# Antibody Fv designs against a Mycobacteriaceae amidohydrolase

Target, an amidohydrolase from Mycobacteriaceae: MTVGIGLAGVHVLRGRDEGDSFQQGYELGRRVVHLVEDGTSPQTACETMVWADQIGRGARYSRAEVQARTAGCLEAVSDVTER

Starting Fv, with chains marked H: and L: and each numbered sequentially: VH: QVQLQQSGAELVKPGASVKLSCKASGYTFTSYNIYWVKQRPGQGLEWIGEIRMKRDSTNFNEKFKSKATLTVDKSSSTAYMQLSSLTSEDSAVYYCTRGGRRKYWGQGTLVTVSA VL: DIQMTQSPASLSVSVGETVTITCRASENIFNFLAWYQQKQGKSPQLLVYAAHSLADGVPSRFSGSGSGTQYSLKINSLQSEDFGSYYCQHYFRSERTFGGGTKLEIK

Predicted complex (target, then binder):
């Protein structure tokens, strides 16, 4: 039922190894620690960073991949701010 | 309600110093950085520097490093900016503002440097 | 330091028109971009944060967009209370550089 564009675009973006998603999110989280220390909530900082990174890569991540990246980002922020 | 209440207008002579205050209320003062912004009449906004509450340090726009001194009194939830060696170029409105997502601003303090 | 280039410097427009103001950053700021409105004699008020999220109480005729180094503020169906100055600001790094501003005047 998927007509043309859906097959190529969807298959390339969906089904990627989600194991890397958490680690990639973790690396993003290190880059926003200063915003959290400035008073931005970890959730807001991480959601913004993950979204901007997806756009910058020209990617369309699945919901699960976005969630894993956000979780990795939150973990990195927690590791630095909570010790 | 988050509020940043700034001190009143200042009329000062060239060469003098002035110390502006910014009293915070309605939130946990030490959870957010405070930064300062300059706006000369009819001009845009210019970032001066910040007090980093968690680091107990300051960070400045290089342009203002020798002009401004930023301090804080945590017991009174008040931030201060001292401007030294005033010239007519320092005549401006000075705002304090809080970090974080909401980006609250004080009402501004007019400083006029006049002979 | 990240430089913010804002355009246009001024606009003369009528109530009901649609306005777009643009802001370019010298490097990727990852959507950590705010828009402020400043009415004459008042402090700046936050309109948009995170490039496209409206601050509380801001009318839906305002919208932010963009990513990377290119960002825009759009005002649909301009109202008389929308006249004033507009500034973008990044907050991706510790220095909080502002754009040069856009003065929006009634034609």
């Amino acid at each position: 039922m998927t007509v043309g564009i859906g097959l190529a675009g969807v298959h390339v973006l969906r089904g990627r190894d989600e194991g890397d998603s958490f680690q990639q999110g973790y690396e993003l989280g290190r880059r926003v620690v200063h915003l959290v220390e400035d008073g931005t909530s970890p959730q807001t900082a991480c959601e913004t960073m993950v979204w901007a990174d997806q756009i910058g890569r020209g990617a369309r991540y699945s919901r699960a991949e976005v969630q894993a990246r956000t979780a990795g980002c939150l973990e990195a922020v927690s590791d630095v701010t909570e010790r | 309600q988050v509020q940043l209440q700034q001190s009143g207008a200042e009329l000062v002579k060239p060469g003098a110093s002035v110390k502006l205050s910014c009293k915070a209320s309605g939130y946990t003062f030490t959870s957010y950085n405070i930064y300062w912004v300059k706006q000369r009449p009819g001009q845009g906004l210019e970032w001066i520097g910040e007090i980093r509450m968690k680091r107990d340090s300051t960070n400045f726009n290089e342009k203002f490093k020798s002009k401004a001194t930023l301090t804080v009194d945590k017991s009174s939830s008040t931030a201060y900016m001292q401007l030294s060696s005033l010239t007519s170029e320092d005549s401006a409105v000075y705002y304090c503002t809080r970090g974080g997502r909401r980006k609250y601003w004080g009402q501004g303090t007019l400083v006029t440097v006049s002979a | 330091d990240i430089q913010m280039t804002q355009s246009p410097a001024s606009l003369s427009v009528s109530v009901g028109e649609t306005v777009t103001i643009t802001c370019r950053a010298s490097e990727n700021i990852f959507n950590f971009l705010a828009w402020y409105q400043q009415k004459q004699g008042k402090s700046p008020q936050l309109l948009v944060y995170a490039a496209h999220s409206l601050a509380d109480g801001v009318p839906s005729r305002f919208s932010g967009s963009g990513s990377g180094t290119q960002y825009s503020l759009k005002i649909n169906s301009l109202q008389s209370e929308d006249f004033g100055s507009y500034y973008c600001q990044h907050y991706f790094r510790s220095e909080r550089t502002f754009g040069g501003g856009t003065k929006l005047e009634i034609k």

All structures and binding changes described here came from computational prediction, not from measurement.

## The aromatic loop residues

The first design combined H:Y32N and L:F32M. H:Y32 had rested on target G39, and L:F32 on V32, L35, A45, T48 and M49 (unprefixed residues are the target's). Predicted binding was greatly reduced, and no reliable complex emerged. Flexible methionine may have filled the hydrophobic patch less well than a ring, although the changes were not tested separately.

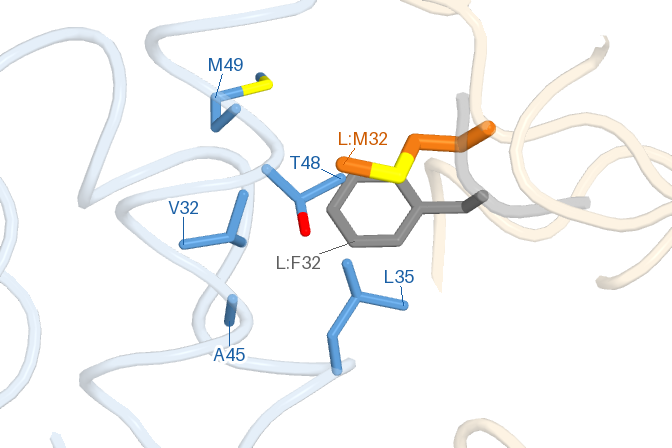
L:F32M beside V32, L35, A45, T48 and M49, with the old side chain gray, the new one orange and target residues blue. In every panel, a dashed line is a polar contact in that particular model; the text follows the consensus of the predictions, so the two can differ.

H:R101H and L:F30Y replaced an arginine that grazed T40 and T44 and a phenylalanine lying against R31, M49 and A52. Predicted binding improved, and this became the parent sequence. H:H101 packed against T40, while L:Y30 met M49, A52 and D53, a partly polar surface that may suit its hydroxyl. H:R102 took over the D38 salt bridge from L:R96.

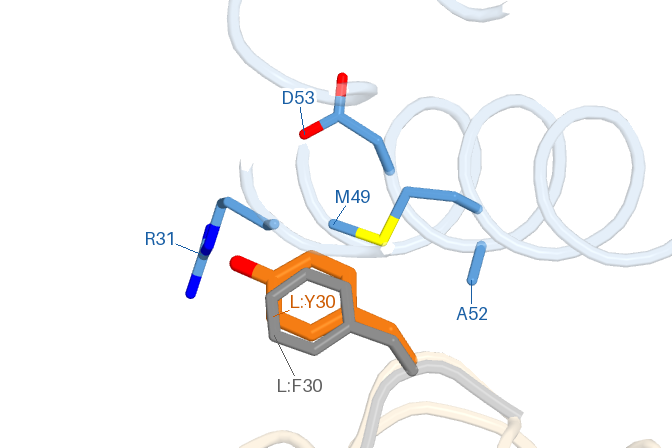
L:F30Y with R31, M49, A52 and D53.

Next, H:Y32S removed the ring on G39, and H:R102N removed the arginine paired with D38. The pair was predicted to improve binding and was carried forward. H:S32 only brushed E37 to G39, and H:N102 made no lasting contact. However, H:N33 gained a main-chain hydrogen bond with D38 and L:R96 recovered its salt bridge, suggesting that smaller residues let their neighbors settle around the aspartate.

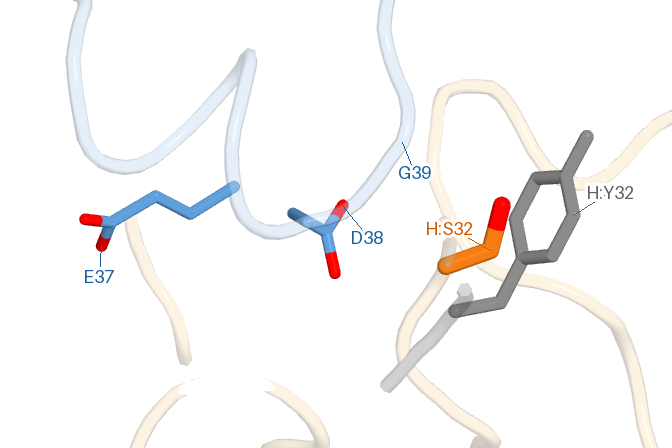
H:Y32S with E37, D38 and G39.

## Around H34, E37 and D38

H:S31D and L:F92D altered a serine at the edge of E37 to G39 and a phenylalanine whose backbone hydrogen-bonded to H34. Predicted binding fell sharply. L:D92 formed a salt bridge with R31, but L:R93 also came near that like charge, and H:N33 lost its main-chain bond to D38. An aspartate beside acidic E37 may have added to the cost.

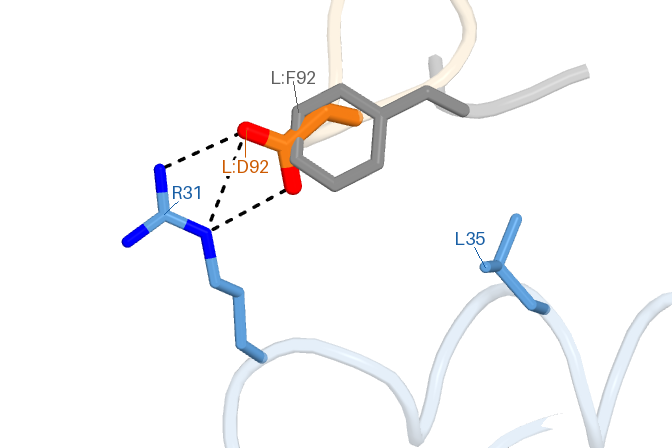
L:F92D with R31 and L35.

The following design carried H:K54R, H:G99R, H:G100M and L:R96K. H:K54 had packed against E37, H:G99 had skimmed D38, and H:G100 and L:R96 had held D38 by backbone hydrogen bonds and a salt bridge, respectively. A large loss of binding was predicted, with no dependable placement of the Fv. Long side chains in place of both glycines could have crowded D38.

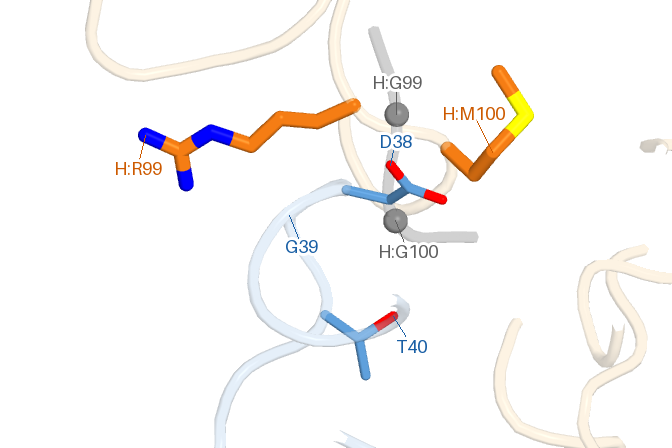
H:G100M and H:G99R with D38, G39 and T40.

H:Y35R and H:G100Y both changed hydrogen-bond partners of D38, on which the tyrosine had also packed. Predicted binding was much reduced. H:R35 formed a salt bridge with D38 and H:Y100 lay against D38 and T40, but the glycine's backbone bonds disappeared and H:N33 lost part of its hold. The added charge apparently could not replace that close polar fit.

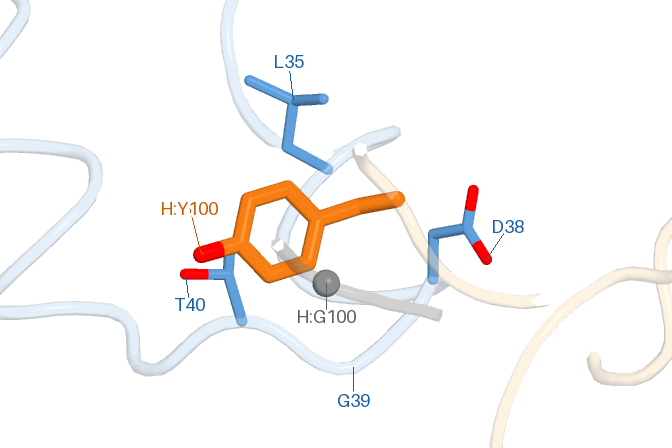
H:G100Y with L35, D38, G39 and T40.

H:Y35R was then combined with H:R55I, H:G99K and H:G100A, altering the same D38 partners, the glycine next to them and an arginine salt-bridged to E37. This set was predicted to impair binding severely. The Fv adopted a different pose, with H:R35 pairing with E75, H:I55 against F22 and A68, and H:K99 reaching S78 and R83. Removing anchors for both E37 and D38 probably released the original site.

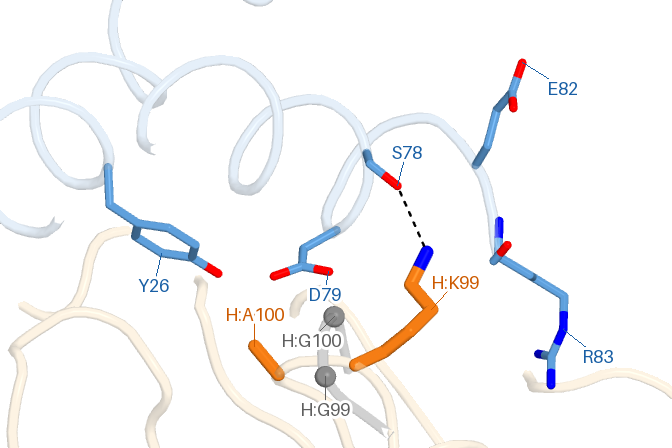
H:G99K and H:G100A with Y26, S78, D79, E82 and R83, the old binder superimposed on the new pose.

H:N33H and L:Y30V replaced an asparagine bonded to D38 through main chain and side chain, and a ring covering R31, M49 and A52. Predicted binding dropped steeply, and the model found no convincing complex. Histidine may have fitted poorly beside D38, or valine may have been too short to cover the helix.

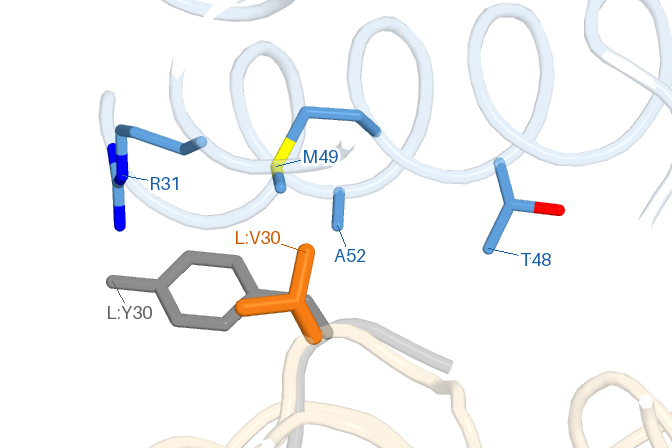
L:Y30V with R31, T48, M49 and A52.

## The rim of the interface

H:K54Y and L:N31H changed residues that lay against E37 and against W51 and A52, respectively. Predicted binding was essentially unchanged, so the parent sequence was retained. Both rings kept the earlier contacts, and H:Y54 added a hydrogen bond to the V80 backbone. These positions seemed to tolerate larger side chains without clear benefit.

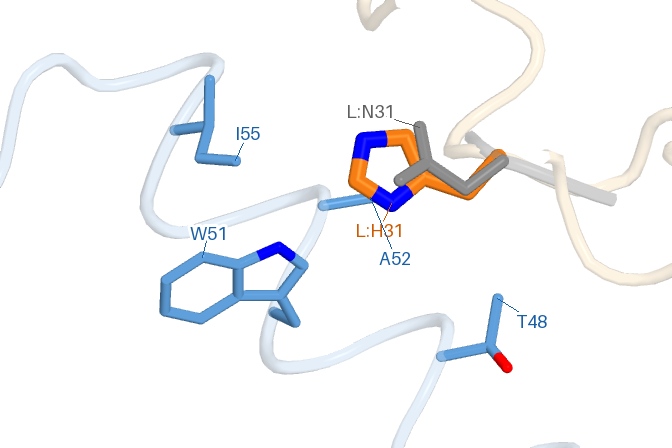
L:N31H with T48, W51, A52 and I55.

L:F92D, at the backbone contact with H34, was next paired with H:S31K, where serine lightly touched E37 to G39. Predicted binding was strongly reduced. L:D92 again paired with R31, with L:R93 close by, while L:Y30 lost A52 and L:F32 lost A45. H:K31 found no salt bridge. Since opposite charges at H:31 fared alike, the shared L:F92D may have been unsuitable in this parent sequence, or H:31 may have needed to stay small and neutral.

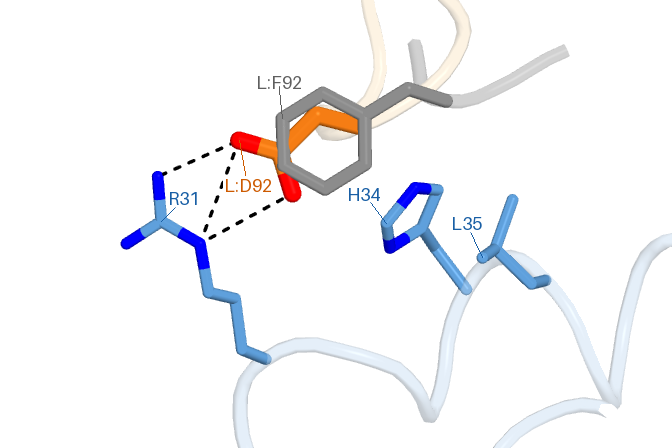
L:F92D with R31, H34 and L35.

H:S32R and L:R93K replaced residues in slight contact with E37 to G39 and with H34, respectively. The model predicted reduced binding. H:R32 lay on G39 without pairing with either nearby acid, and L:K93 remained marginal. Renewed bulk at H:32 was a plausible cause, given the earlier result with serine.

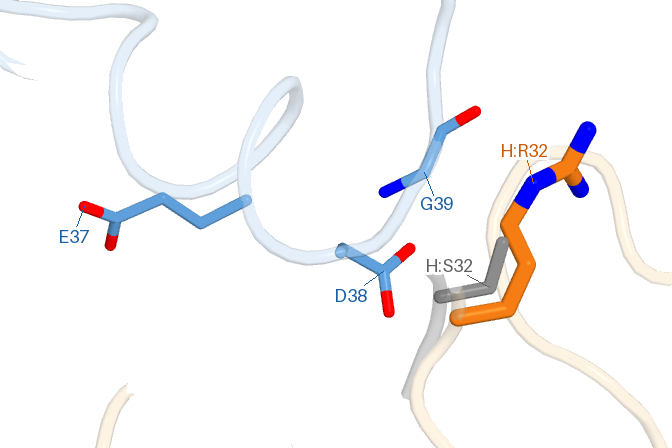
H:S32R with E37, D38 and G39.

## The light chain and the target helices

Another design combined L:A51F, L:S53A, L:F92D and L:E95P. Of the original residues, only L:F92 had a steady contact, its backbone bond to H34. Predicted binding was improved, and all four changes entered the parent sequence.

The pose shifted: L:F51 covered A52, I55 and G56, L:A53 met W51, and L:H52 and L:Y49 reached I55 and T48. L:D92 paired with R31, while L:P95 stayed clear of the target. The added hydrophobic packing probably outweighed the loss of main-chain bonds from H:N33 and H:G100 to D38. Because L:F92D had also appeared in two poorer designs, its salt bridge alone was an unlikely explanation.

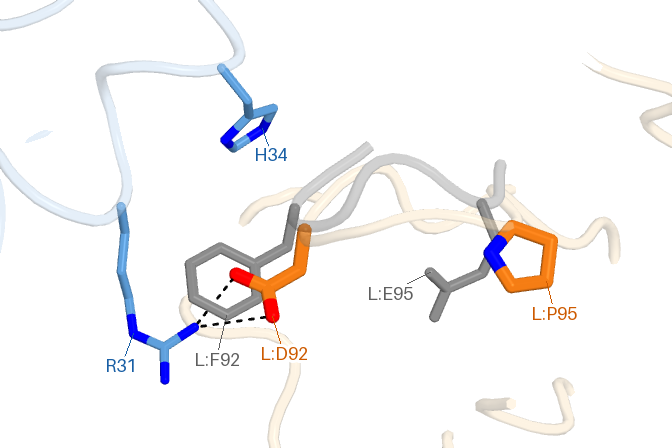
L:F92D and L:E95P with R31 and H34, the old binder superimposed on the new pose.

L:D92L and L:R96G removed the side chains salt-bridged to R31 and D38. Binding was predicted to suffer greatly. The pose moved again, L:L92 only grazed R31, H34 and M49, and L:G96 made no stable contact. At least one of these charge pairs likely helped to position the light chain.

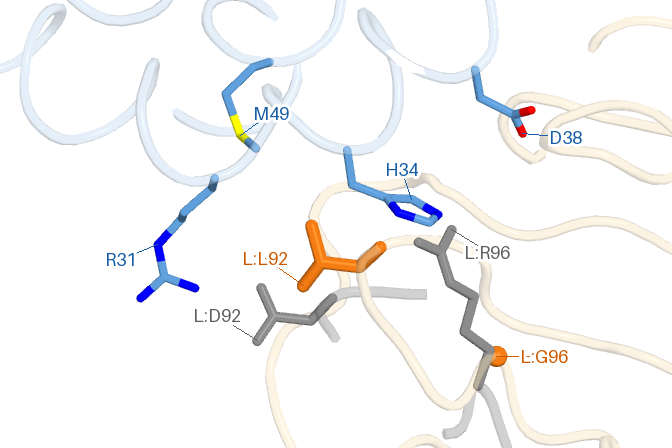
L:D92L and L:R96G with R31, H34, D38 and M49.

## CDR-H3 and the CDR1 loops

H:G99L and H:K103Q changed a glycine with a glancing contact to D38 and a lysine with no steady target contact. Predicted binding improved, giving a new parent sequence. Neither residue gained a contact, so the effect was presumably indirect. H:N33 traded its hydrogen bond to D38 for packing and a main-chain bond with E37, and acidic H:E50 no longer sat near D38, which may have relieved repulsion.

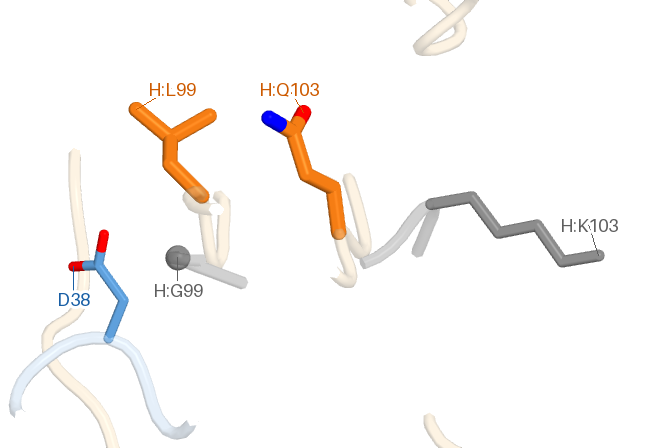
H:G99L and H:K103Q with D38.

L:Y30W and L:F32D replaced a tyrosine that now packed on and hydrogen-bonded to R31, and a phenylalanine set among R31, V32, H34, L35 and M49. Predicted binding was far weaker, with no trustworthy pose. Burying a carboxylate against this largely nonpolar patch would probably be costly, even with R31 nearby.

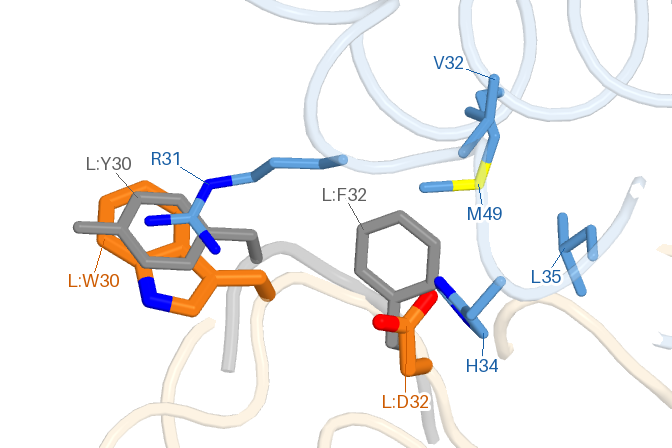
L:F32D and L:Y30W with R31, V32, H34, L35 and M49.

H:N33D and L:Y49W altered the asparagine held against E37 and a framework tyrosine resting on T48. Together they were predicted to impair binding substantially. H:D33 kept the main-chain bond but placed a negative charge beside E37 and D38, a likely source of repulsion. L:W49 touched T44 and T48, while H:H101 lost L35 and T48, possibly displaced by the larger ring.

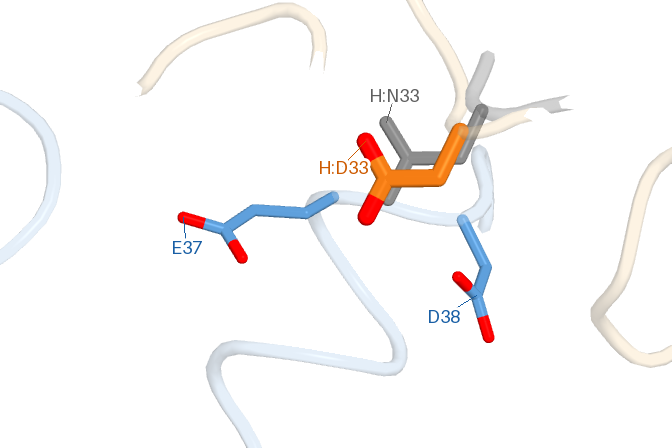
H:N33D with E37 and D38.

L:Y30Q was combined with L:F32D, removing the ring on R31 and the ring against V32, L35, M49 and their neighbors. Predicted binding was again greatly reduced, and no credible complex formed. The similar result with tryptophan or glutamine at L:30 pointed toward the shared aspartate, though it was never tested alone.

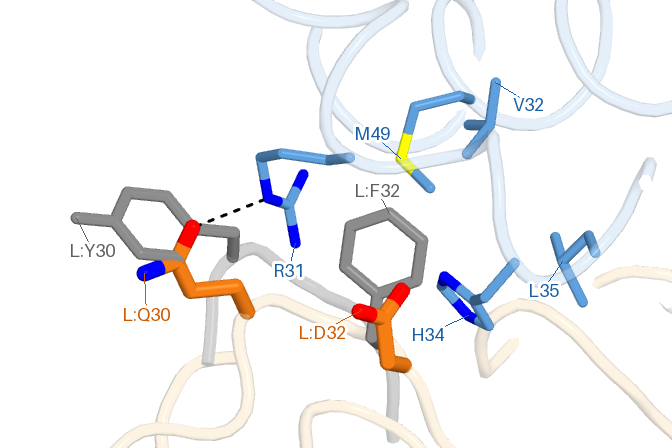
L:F32D and L:Y30Q with R31, V32, H34, L35 and M49.

## The resulting interface

The best design overall was the parent sequence established by H:G99L and H:K103Q: VH: QVQLQQSGAELVKPGASVKLSCKASGYTFTSSNIYWVKQRPGQGLEWIGEIRMKRDSTNFNEKFKSKATLTVDKSSSTAYMQLSSLTSEDSAVYYCTRLGHNQYWGQGTLVTVSA VL: DIQMTQSPASLSVSVGETVTITCRASENIYNFLAWYQQKQGKSPQLLVYAFHALADGVPSRFSGSGSGTQYSLKINSLQSEDFGSYYCQHYDRSPRTFGGGTKLEIK

It also carried H:Y32S, H:R101H, H:R102N, L:F30Y, L:A51F, L:S53A, L:F92D and L:E95P. Its predicted binding was far better than that of the starting Fv, and its interface was modelled with confidence.

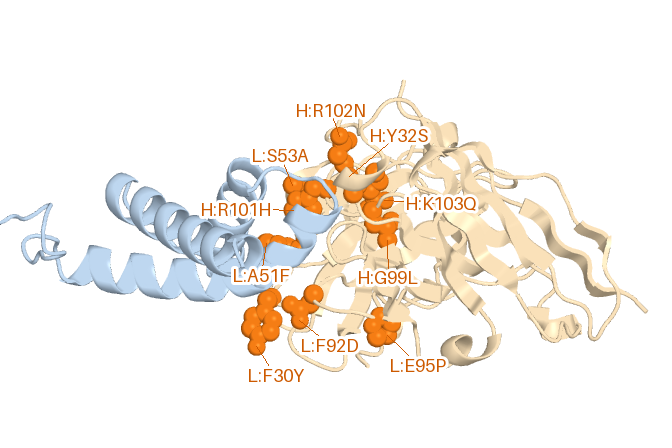
The whole final complex, with the target pale blue, the binder pale orange and side chains that differ from the start as orange spheres.

## What the predictions favor

At the acidic E37 and D38, the predictions favored neutral hydrogen-bonding residues backed by arginines. H:S32, H:N33 and H:Y35 supplied the hydrogen bonds, H:R52 and H:R55 paired with E37, and L:R96 paired with D38. Along the helices, they favored rings: L:F32 on V32, L35 and M49, L:Y30 on R31, H:H101 on L35 and T48, and L:F51 on A52, I55 and G56. L:D92 complemented R31, but was part of an improvement only alongside the new CDR-L2 packing.

Since changes always came in groups, the cautions apply to positions by inference. The predictions argued against acids at H:31 or H:33, any tested replacement of L:F32 or H:G100, arginine at H:32 or H:35, and removal of the salt bridges that anchored the Fv.